Interviewer: The target is a winged helix-turn-helix transcriptional regulator from an unclassified Crossiella, possibly just one domain of it.

Target sequence: MTQVIGRQARCAIARGVDLLGDKWALLIAREACWGRTRFSEFRRNLGIAPDVLANRLAALVHEGVLERRAYRDTGARAREEYVLTPAGHDLLFVLAGLAHWGREHRPLPESSSPVYTDADTGEQVELCFVTKDGRRVALDRVDAGTGPVSPRPSRPCG

Starting minibinder: SAQEAYNRLFEESEDFEPADPAEMFAELREYAREHERRFGPGDFTFTAEDEEFLRRLFERNGASPEEIEELIRRMREIAAQ

Backbone model:
Amino acid sequence: MTQVIGRQARCAIARGVDLLGDKWALLIAREACWGRTRFSEFRRNLGIAPDVLANRLAALVHEGVLERRAYRDTGARAREEYVLTPAGHDLLFVLAGLAHWGREHRPLPESSSPVYTDADTGEQVELCFVTKDGRRVALDRVDAGTGPVSPRPSRPCG
Amino acid sequence: SAQEAYNRLFEESEDFEPADPAEMFAELREYAREHERRFGPGDFTFTAEDEEFLRRLFERNGASPEEIEELIRRMREIAAQ
């Protein structure tokens, strides 16, 4: 019997939504991509109820998006930091898509949007579809369907 | 309720960094349940026993003596509302 959602769903999107369908999960991932690692930083920047944040951070650690890292200062007790894993960093593709959609379909005057830049040059980058040989495909020319069964999901290019 | 009061405390104490947030809030949640069983779900009463519990909890989570006194002072203010 095929599950519609959950870690065992046959659809890869459904497996992602099982974790990421909560707005706080993606917003926490956004803050982590911006370099926040401490509970107090997440709470301050998100305005999230503290007990909700604690639960969401624990869930993201359990699911492998974040990892807990003990940070020790000279003369201070160990503190807990929440650091993106490689799997967590891959959520940048999802966040960039959300940023694009929000900018286009939920515009807000006098607001800022996330921007993404090449770490080496500072040049702004944008999300696009490309073929294997690098040809850009306009979004309205992209067909969605079910592909052949793949042996594994590959890491995104970049 | 007791849970709401504890959440408000930490919303107002933006700089406190607990050593283990998930464990701390799990302990707070359980303590709040016991408080509601003893005193009902109505107005939050902040007793000397509650204060002692919170002091030890904050200490285990790395609060300095100054942070503990500020957190307890704020908790009393929240309870007075």
């Amino acid at each position: 019997m095929t599950q519609v959602i959950g870690r065992q769903a046959r659809c890869a999107i459904a497996r992602g939504v099982d974790l990421l369908g909560d707005k706080w999960a993606l917003l926490i991932a956004r803050e982590a991509c911006w370099g926040r690692t401490r509970f107090s930083e997440f709470r301050r920047n998100l305005g999230i109820a503290p007990d909700v944040l604690a639960n969401r951070l624990a869930a993201l650690v359990h699911e492998g998006v974040l990892e807990r890292r003990a940070y020790r200062d000279t003369g201070a007790r160990a503190r807990e930091e929440y650091v993106l894993t490689p799997a967590g960093h891959d959520l940048l593709f999802v966040l960039a898509g959300l940023a694009h959609w929000g900018r286009e379909h939920r515009p807000l005057p006098e607001s800022s949007s996330p921007v993404y830049t090449d770490a080496d040059t500072g040049e702004q980058v944008e999300l696009c579809f490309v073929t294997k040989d690098g040809r850009r495909v306009a979004l309205d020319r992209v067909d969605a369907g079910t592909g052949p069964v793949s042996p594994r999901p590959s890491r995104p290019c970049g | 309720s007791a849970q709401e009061a504890y959440n408000r405390l930490f919303e107002e104490s933006e700089d406190f960094e607990p050593a283990d947030p998930a464990e701390m809030f799990a302990e707070l949640r359980e303590y709040a349940r016991e408080h509601e069983r003893r005193f009902g779900p109505g107005d939050f009463t902040f007793t000397a026993e509650d204060e002692e519990f919170l002091r030890r909890l904050f200490e285990r989570n790395g609060a300095s003596p100054e942070e503990i006194e500020e957190l307890i002072r704020r908790m009393r203010e929240i309870a007075a509302q």

Designer: Every structure and outcome here comes from computation rather than experimental measurement.

Interviewer: True or false: S13A is predicted to cost the binder some of its binding.

Designer: False; predicted binding improves, and this design becomes the current lead. The binder's loop serine only grazes target R43, and alanine makes no lasting contact. Elsewhere, binder P21 gains packing against target A54, while binder N7 loses its contacts with target P50 and D51. These shifts don't readily explain the gain.

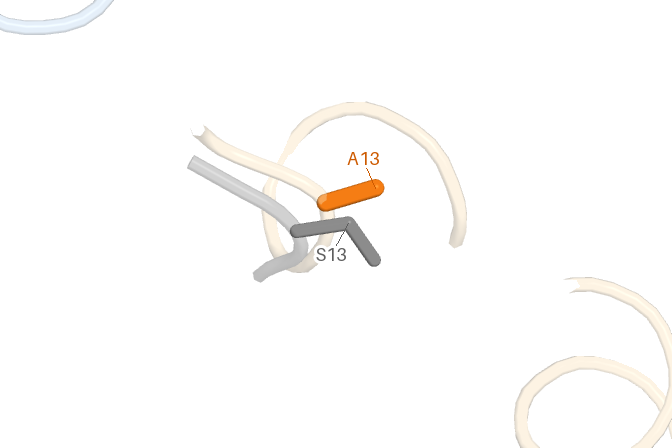
Close-up of S13A, with the old side chain gray and the new one orange; target residues, blue in these close-ups, are too distant to appear here. Here and below, any dashes link polar atoms that lie close in one sampled model; the text follows the consensus of the predictions, so the two can differ.

Interviewer: Would you expect P18A with G62R to bind less well than the current lead?

Designer: Yes, far weaker binding is expected, with no reliable placement on the target. In the lead's loops, P18 rests against target F39 and the backbone of G62 hydrogen-bonds to target R77. Alanine gives up proline's rigid ring, and arginine gives up glycine's flexibility. Either could matter.

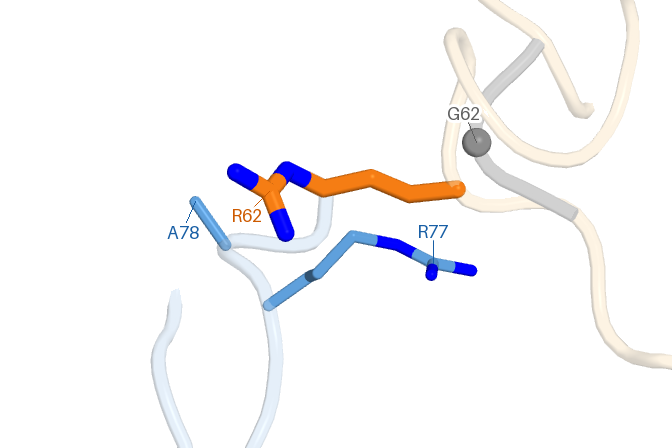
G62R near target R77 and A78, with the variant laid onto the earlier design's pose.

Interviewer: Are F25S and E67Q together harmful or helpful to the modelled complex?

Designer: Very harmful; no convincing binding mode remains. F25, in the binder's second helix, lies against target P50, D51 and A54, a patch that a small polar serine would probably cover poorly. But glutamine also removes the charge that lets E67, in the fourth helix, pair with target R77, so the blame can't be assigned.

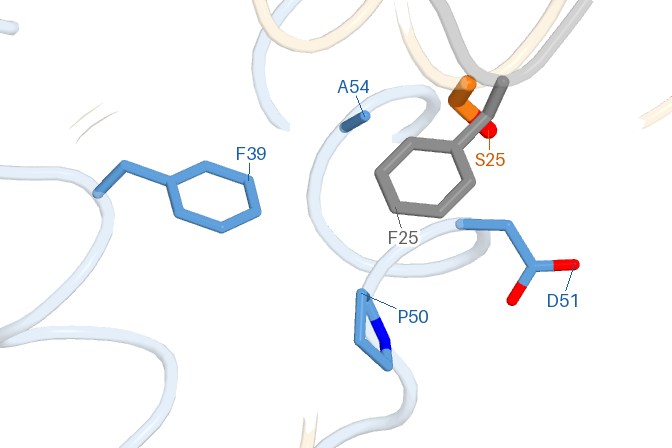
F25S beside target F39, P50, D51 and A54.

Interviewer: Do D15E, A22R and G62R weaken or strengthen predicted binding?

Designer: Neither; it holds steady, and the lead stays. At binder loop position 15, the longer glutamate keeps the salt bridge to target R44. In the second helix, arginine packs against target A58, which A22 only brushed. R62 keeps the backbone hydrogen bond to target R77 and adds contact with target A78, while binder E17 loses its packing on target R38. Since G62R can be tolerated, P18A looks the likelier cause of the earlier loss.

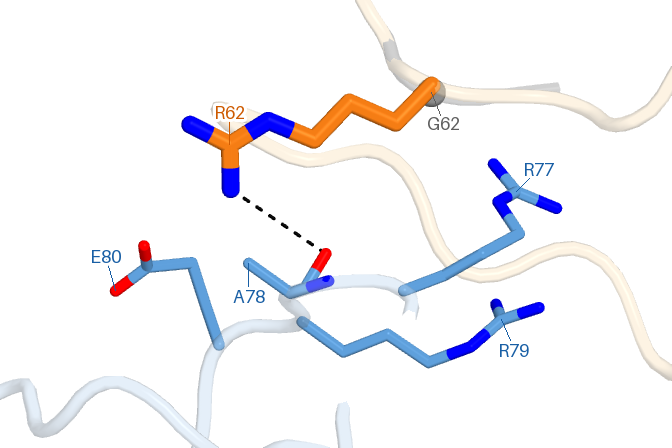
G62R with target R77, A78, R79 and E80.

Interviewer: Does the design with F10V and S64Q outperform the current lead in predicted binding?

Designer: No, it falls far behind and has no dependable pose. F10, in the binder's first helix, packs against target P50, while loop residue S64 hardly reaches target R77. Valine is shorter and less suited to a helix, so I suspect F10V, though the two mutations aren't separated.

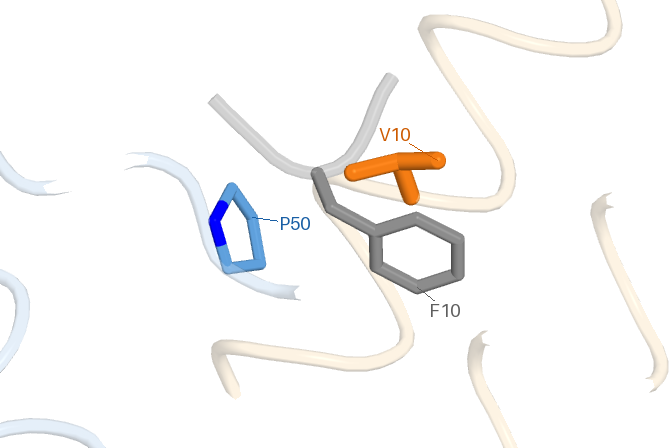
F10V beside target P50.

Interviewer: True or false: E11Q, P21I and A63Y together would reduce predicted binding.

Designer: True, and by a lot. In the binder's first helix, Q11 keeps its backbone hydrogen bond to target R43 but shifts its packing from target P50 to R43. In the second helix, I21 retains proline's contacts with target F39 and A54 and adds target Y82 and a backbone hydrogen bond to target E80. Loop residue Y63 settles against target R77, which alanine scarcely met.

Binder Q3 and N7 gain contacts around target D51 too. However, binder D15, E17 and P18 lose their respective contacts with target R44, R38 and F39. Disturbing that loop may outweigh all the additions.

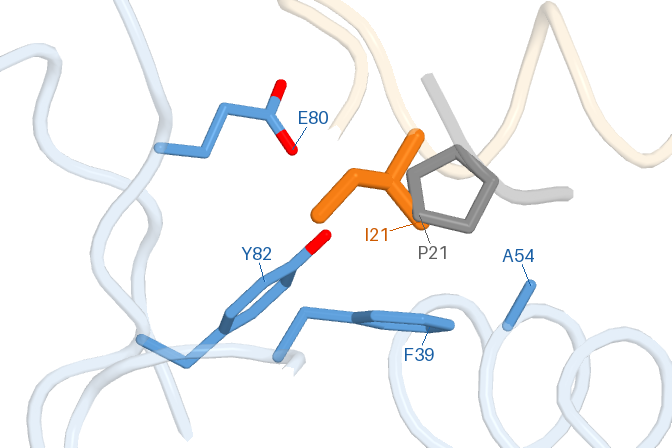
P21I among target F39, A54, E80 and Y82.

Interviewer: Is the design with E11P and E67Y predicted to bind less well than the current lead?

Designer: Yes, much weaker binding is predicted. Binder P11 keeps the backbone hydrogen bond to target R43 but loses glutamate's packing on target P50, and proline may strain the helix. Binder Y67 gives up the salt bridge to target R77 and merely skims R43. Binder Y6 gains contact with target D51, while binder F25 slips off target A54. Both mutations remove an acid near target arginines, which may contribute.

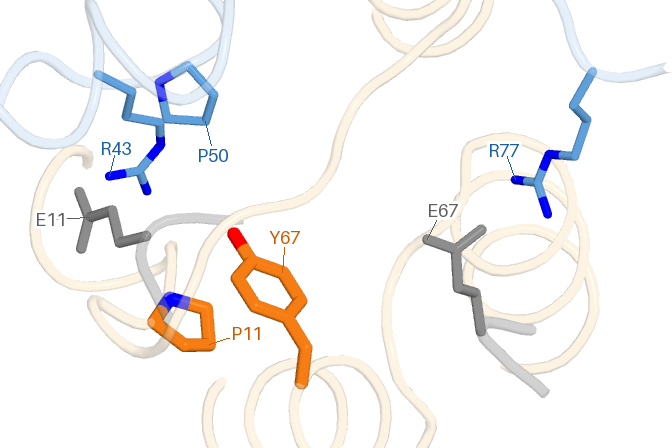
E11P and E67Y with target R43, P50 and R77.

Interviewer: Is the combination of D15T, E17D and R74K predicted to harm or help the complex?

Designer: It helps, and all three mutations carry forward into a new lead. In the binder's loop, D17 keeps glutamate's hydrogen bonds to the backbone of target F39 and S40 and to the S40 side chain. It stops packing on F39 but gains a salt bridge to target R38, so the shorter acid may place its charge better.

Binder T15 loses the salt bridge to target R44 and only grazes S40. Position 74, in the fourth helix, has no persistent target contact with either residue, and binder N7 regains hydrogen bonds to target D51. E17D is a plausible source of the gain, but it isn't isolated.

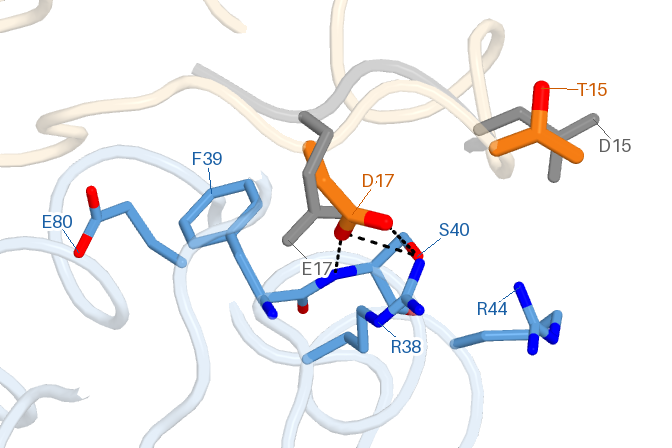
E17D and D15T with target R38, F39, S40, R44 and E80.

Interviewer: Do D17T, P21Q and F25N strengthen or weaken modelled binding?

Designer: They weaken it severely, leaving no credible docked arrangement. Threonine lacks the charge that binder D17 offers target R38. Meanwhile, polar amides replace the nonpolar rings of binder P21 and F25, which cover target F39, P50 and A54 between them. Any of these changes could be damaging.

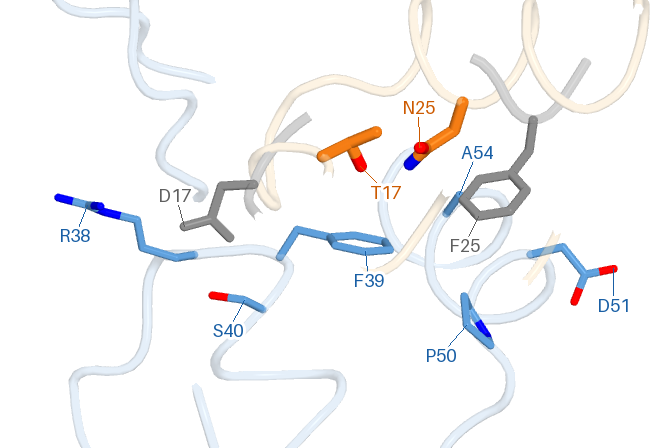
D17T and F25N, laid onto the earlier design's pose, with target R38, F39, S40, P50, D51 and A54.

Interviewer: Is the F16Y design expected to outperform the current lead?

Designer: No, they perform alike, so the lead is kept. Either ring at this binder loop position only brushes target F39 and S40, and the added hydroxyl finds no steady partner on the target. Binder E11 picks up packing against target R43, without apparent benefit.

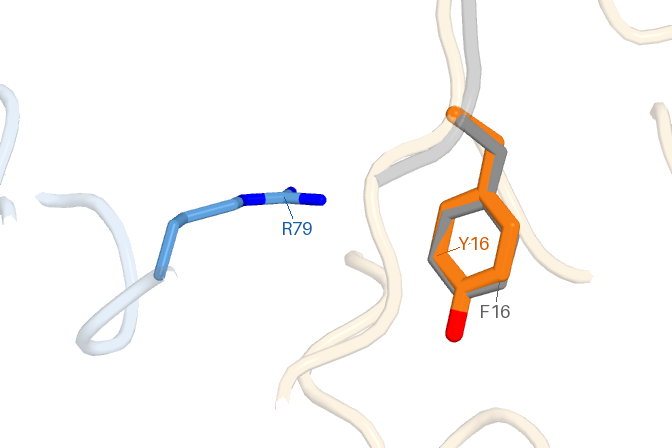
F16Y near target R79.

Interviewer: True or false: E14F, P18I and F25I would cost the binder some predicted binding.

Designer: True; the loss is large, and the binder's position becomes uncertain. In the lead, loop residue E14 bonds to target R44 through its backbone, P18 meets target F39, and F25 covers the patch around target P50. All three replacements are hydrophobic, which suggests that nonpolar character alone isn't enough here.

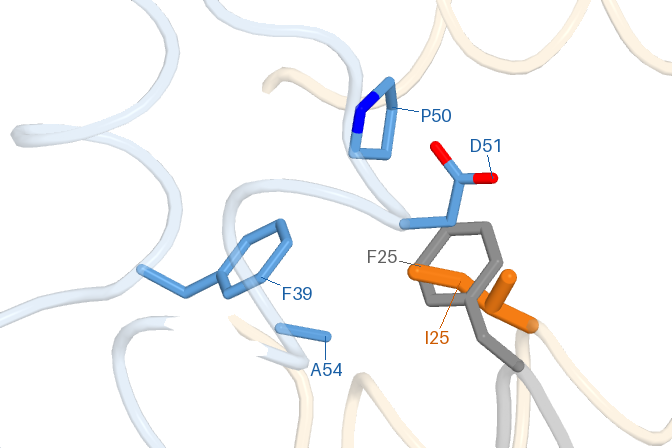
F25I with target F39, P50, D51 and A54.

Interviewer: Would you expect E11D, E14L and F16Y to bind less well than the current lead?

Designer: Yes, weaker binding is expected. The shorter binder D11 no longer packs on target P50, though its backbone bonds to target R43. Binder L14 preserves the backbone bond to target R44, and Y16 stays peripheral, now also skimming target R79. Binder N7 loses its hold on target D51. F16Y alone is neutral, so suspicion falls on the shorter reach at 11 or the lost charge at 14.

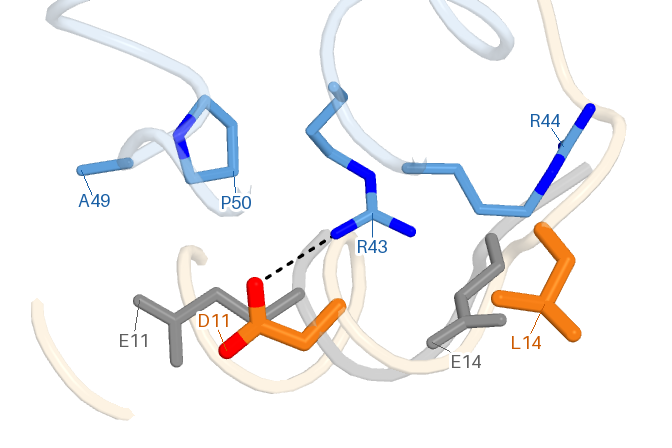
E11D and E14L with target R43, R44, A49 and P50.

Interviewer: Are E14D and T15D harmful or helpful in the predicted complex?

Designer: Neither; they are roughly neutral and aren't carried forward. Binder D14 keeps the backbone bond to target R44 and adds packing against it. Binder D15 grazes target S40, as threonine does, and approaches R44 without forming a salt bridge. Binder D17 gains a backbone hydrogen bond to target R79. Acids seem acceptable here, but these extra contacts bring no clear advantage.

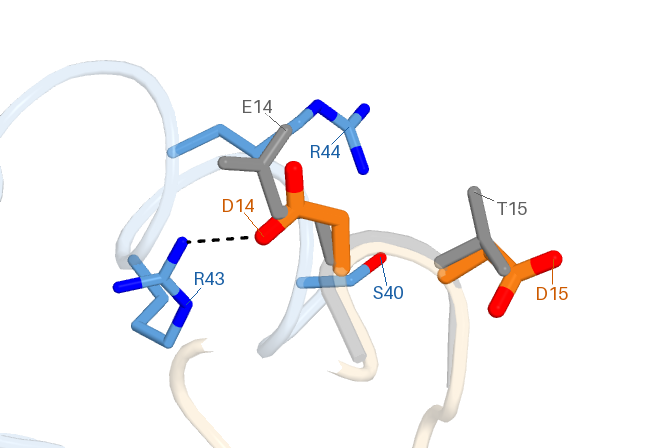
E14D and T15D with target S40, R43 and R44.

Interviewer: Does A19I weaken or strengthen predicted binding?

Designer: It weakens it sharply, and no trustworthy pose emerges. The binder's loop alanine makes only glancing contact with target R68 and E80, so lost contacts hardly explain this. A bulky, branched isoleucine may crowd those charged residues or distort the loop between binder P18 and P21.

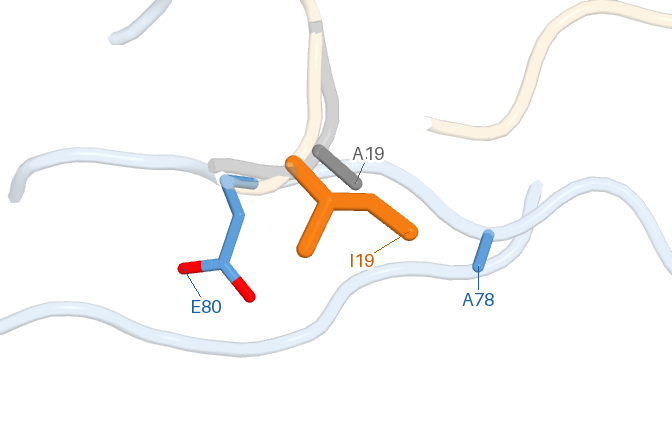
A19I beside target A78 and E80.

Interviewer: Does A19I paired with P41A outperform the current lead in the predictions?

Designer: No, it underperforms badly, again without a settled pose. Binder P41 sits in a loop with no regular target contact. A19I, next to target R68 and E80, already causes such a loss alone, so we learn only that P41A doesn't rescue it.

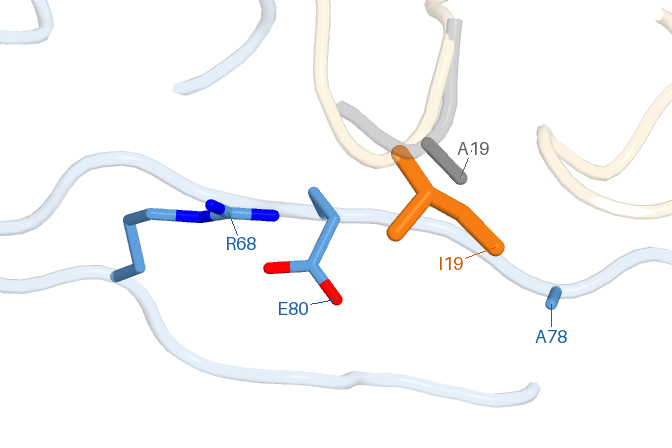
A19I with target R68, A78 and E80.

Interviewer: True or false: F25I by itself would lower predicted binding.

Designer: True, drastically; the binder has no well-defined place on the target. Isoleucine is hydrophobic, but it probably can't reproduce the reach and flat face that phenylalanine presents to target P50, D51 and A54. That fits the losses in the designs carrying serine or asparagine here, and this mutation alone could account for the result with E14F and P18I.

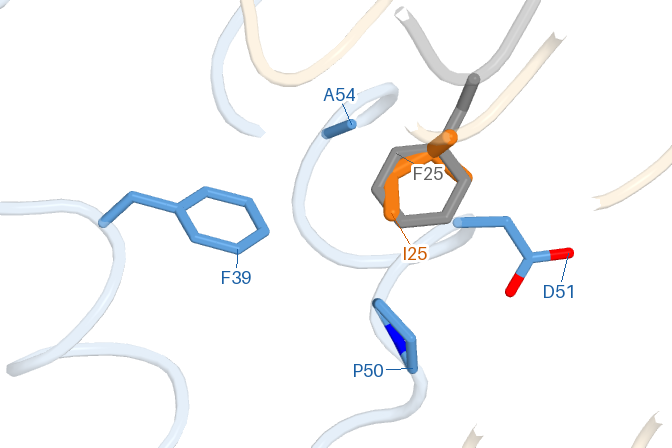
F25I facing target F39, P50, D51 and A54.

Interviewer: Would you expect E14K, P18G and P21Q to bind less well than the current lead?

Designer: Yes, far poorer binding is predicted, and the pose is unresolved. Lysine puts a positive charge where binder E14 bonds through its backbone to target R44. Glycine and glutamine remove both binder prolines that lie against target F39, probably loosening the loop and the start of the second helix. Their individual effects can't be told apart.

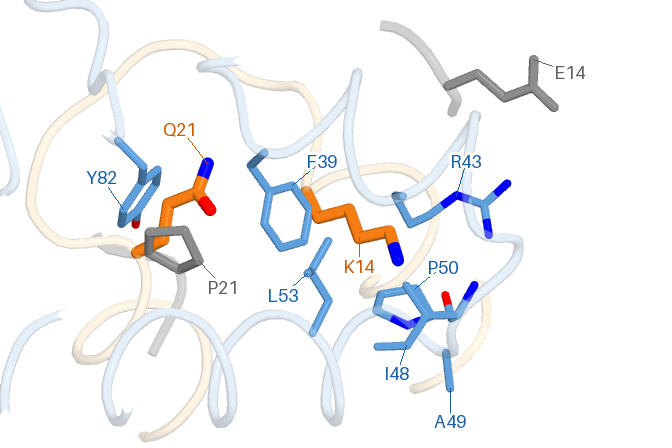
P21Q and E14K, laid onto the earlier design's pose, with target residues including F39, R43, P50 and Y82.

Interviewer: Is F10M harmful or helpful to the modelled complex?

Designer: Neither; it's about even, and the lead stands. Binder M10 loses the ring's packing on target P50 but makes a backbone hydrogen bond to target R43, while binder N7 lets go of target D51. So an aromatic ring appears dispensable here. Methionine's length and comfort in a helix may distinguish it from the earlier valine.

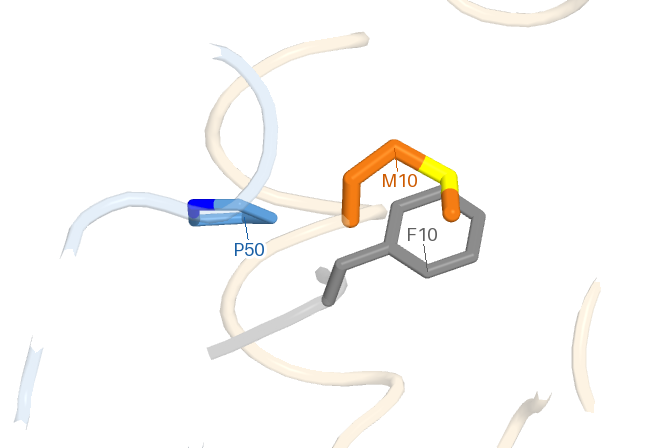
F10M beside target P50.

Interviewer: Do Q3M and T15D weaken or strengthen predicted binding?

Designer: They strengthen it, and this design takes the lead. In the binder's first helix, M3 only brushes target D51, as glutamine did. In the loop, D15 restores the salt bridge to target R44, where threonine merely grazed S40. That charge pairing is the likelier explanation, but T15D with E14D made no such bridge and brought no gain, so context seems to matter and Q3M may contribute.

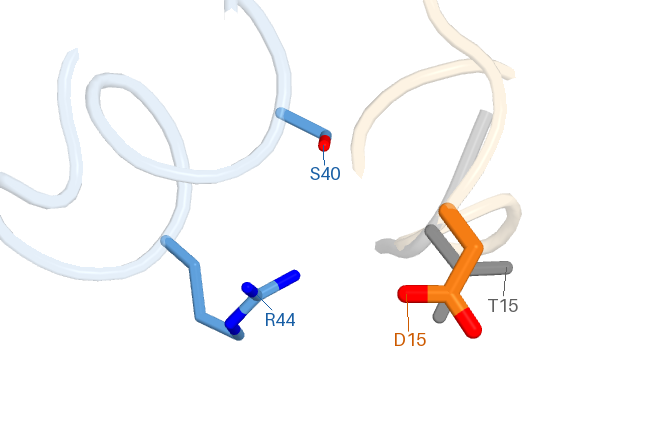
T15D with target S40 and R44.

Interviewer: Which design is best overall?

Designer: That last one. It carries Q3M, S13A, E17D and R74K, with position 15 back at its original aspartate. Its modelled interface is confident, and its predicted binding is far better than the starting design's.

Final sequence: SAMEAYNRLFEEAEDFDPADPAEMFAELREYAREHERRFGPGDFTFTAEDEEFLRRLFERNGASPEEIEELIRKMREIAAQ

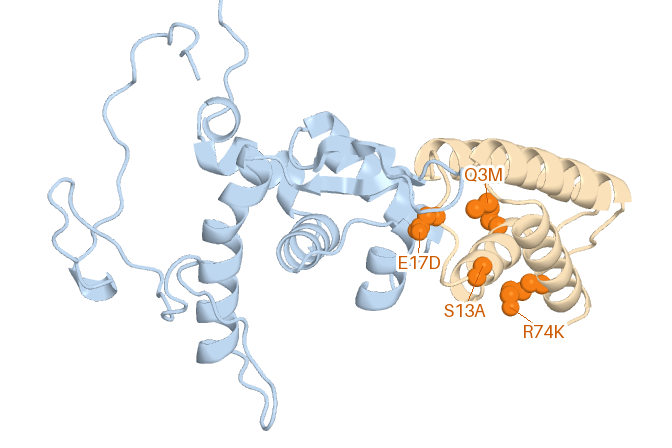
The whole final complex, with the target pale blue, the binder pale orange and the side chains that differ from the start as orange spheres.

Interviewer: What does this target want from a binder?

Designer: The predictions favor an acidic loop beside a closely fitted nonpolar patch. Binder D17 pairs with target R38 and hydrogen-bonds to F39 and S40, while binder D15 and D20 pair with target R44 and R68. Position 15 is flexible, since glutamate and threonine also appear in designs that hold up.

For the nonpolar patch, the clearest preference is phenylalanine at binder position 25, over target P50 and A54. The binder's prolines at 18 and 21, against target F39, look worth keeping, though neither is changed alone. Position 10 takes phenylalanine or methionine. Around these, binder N7 and R29 engage target D51, and the backbones of binder F10, E11, E14 and G62 bond to target R43, R44 and R77.

The predictions argue most directly against isoleucine at binder positions 19 and 25. Less certainly, they discourage removing the acids at 11, 14, 17 and 67, or adding contacts elsewhere at the expense of the loop's fit against target R38, F39 and S40.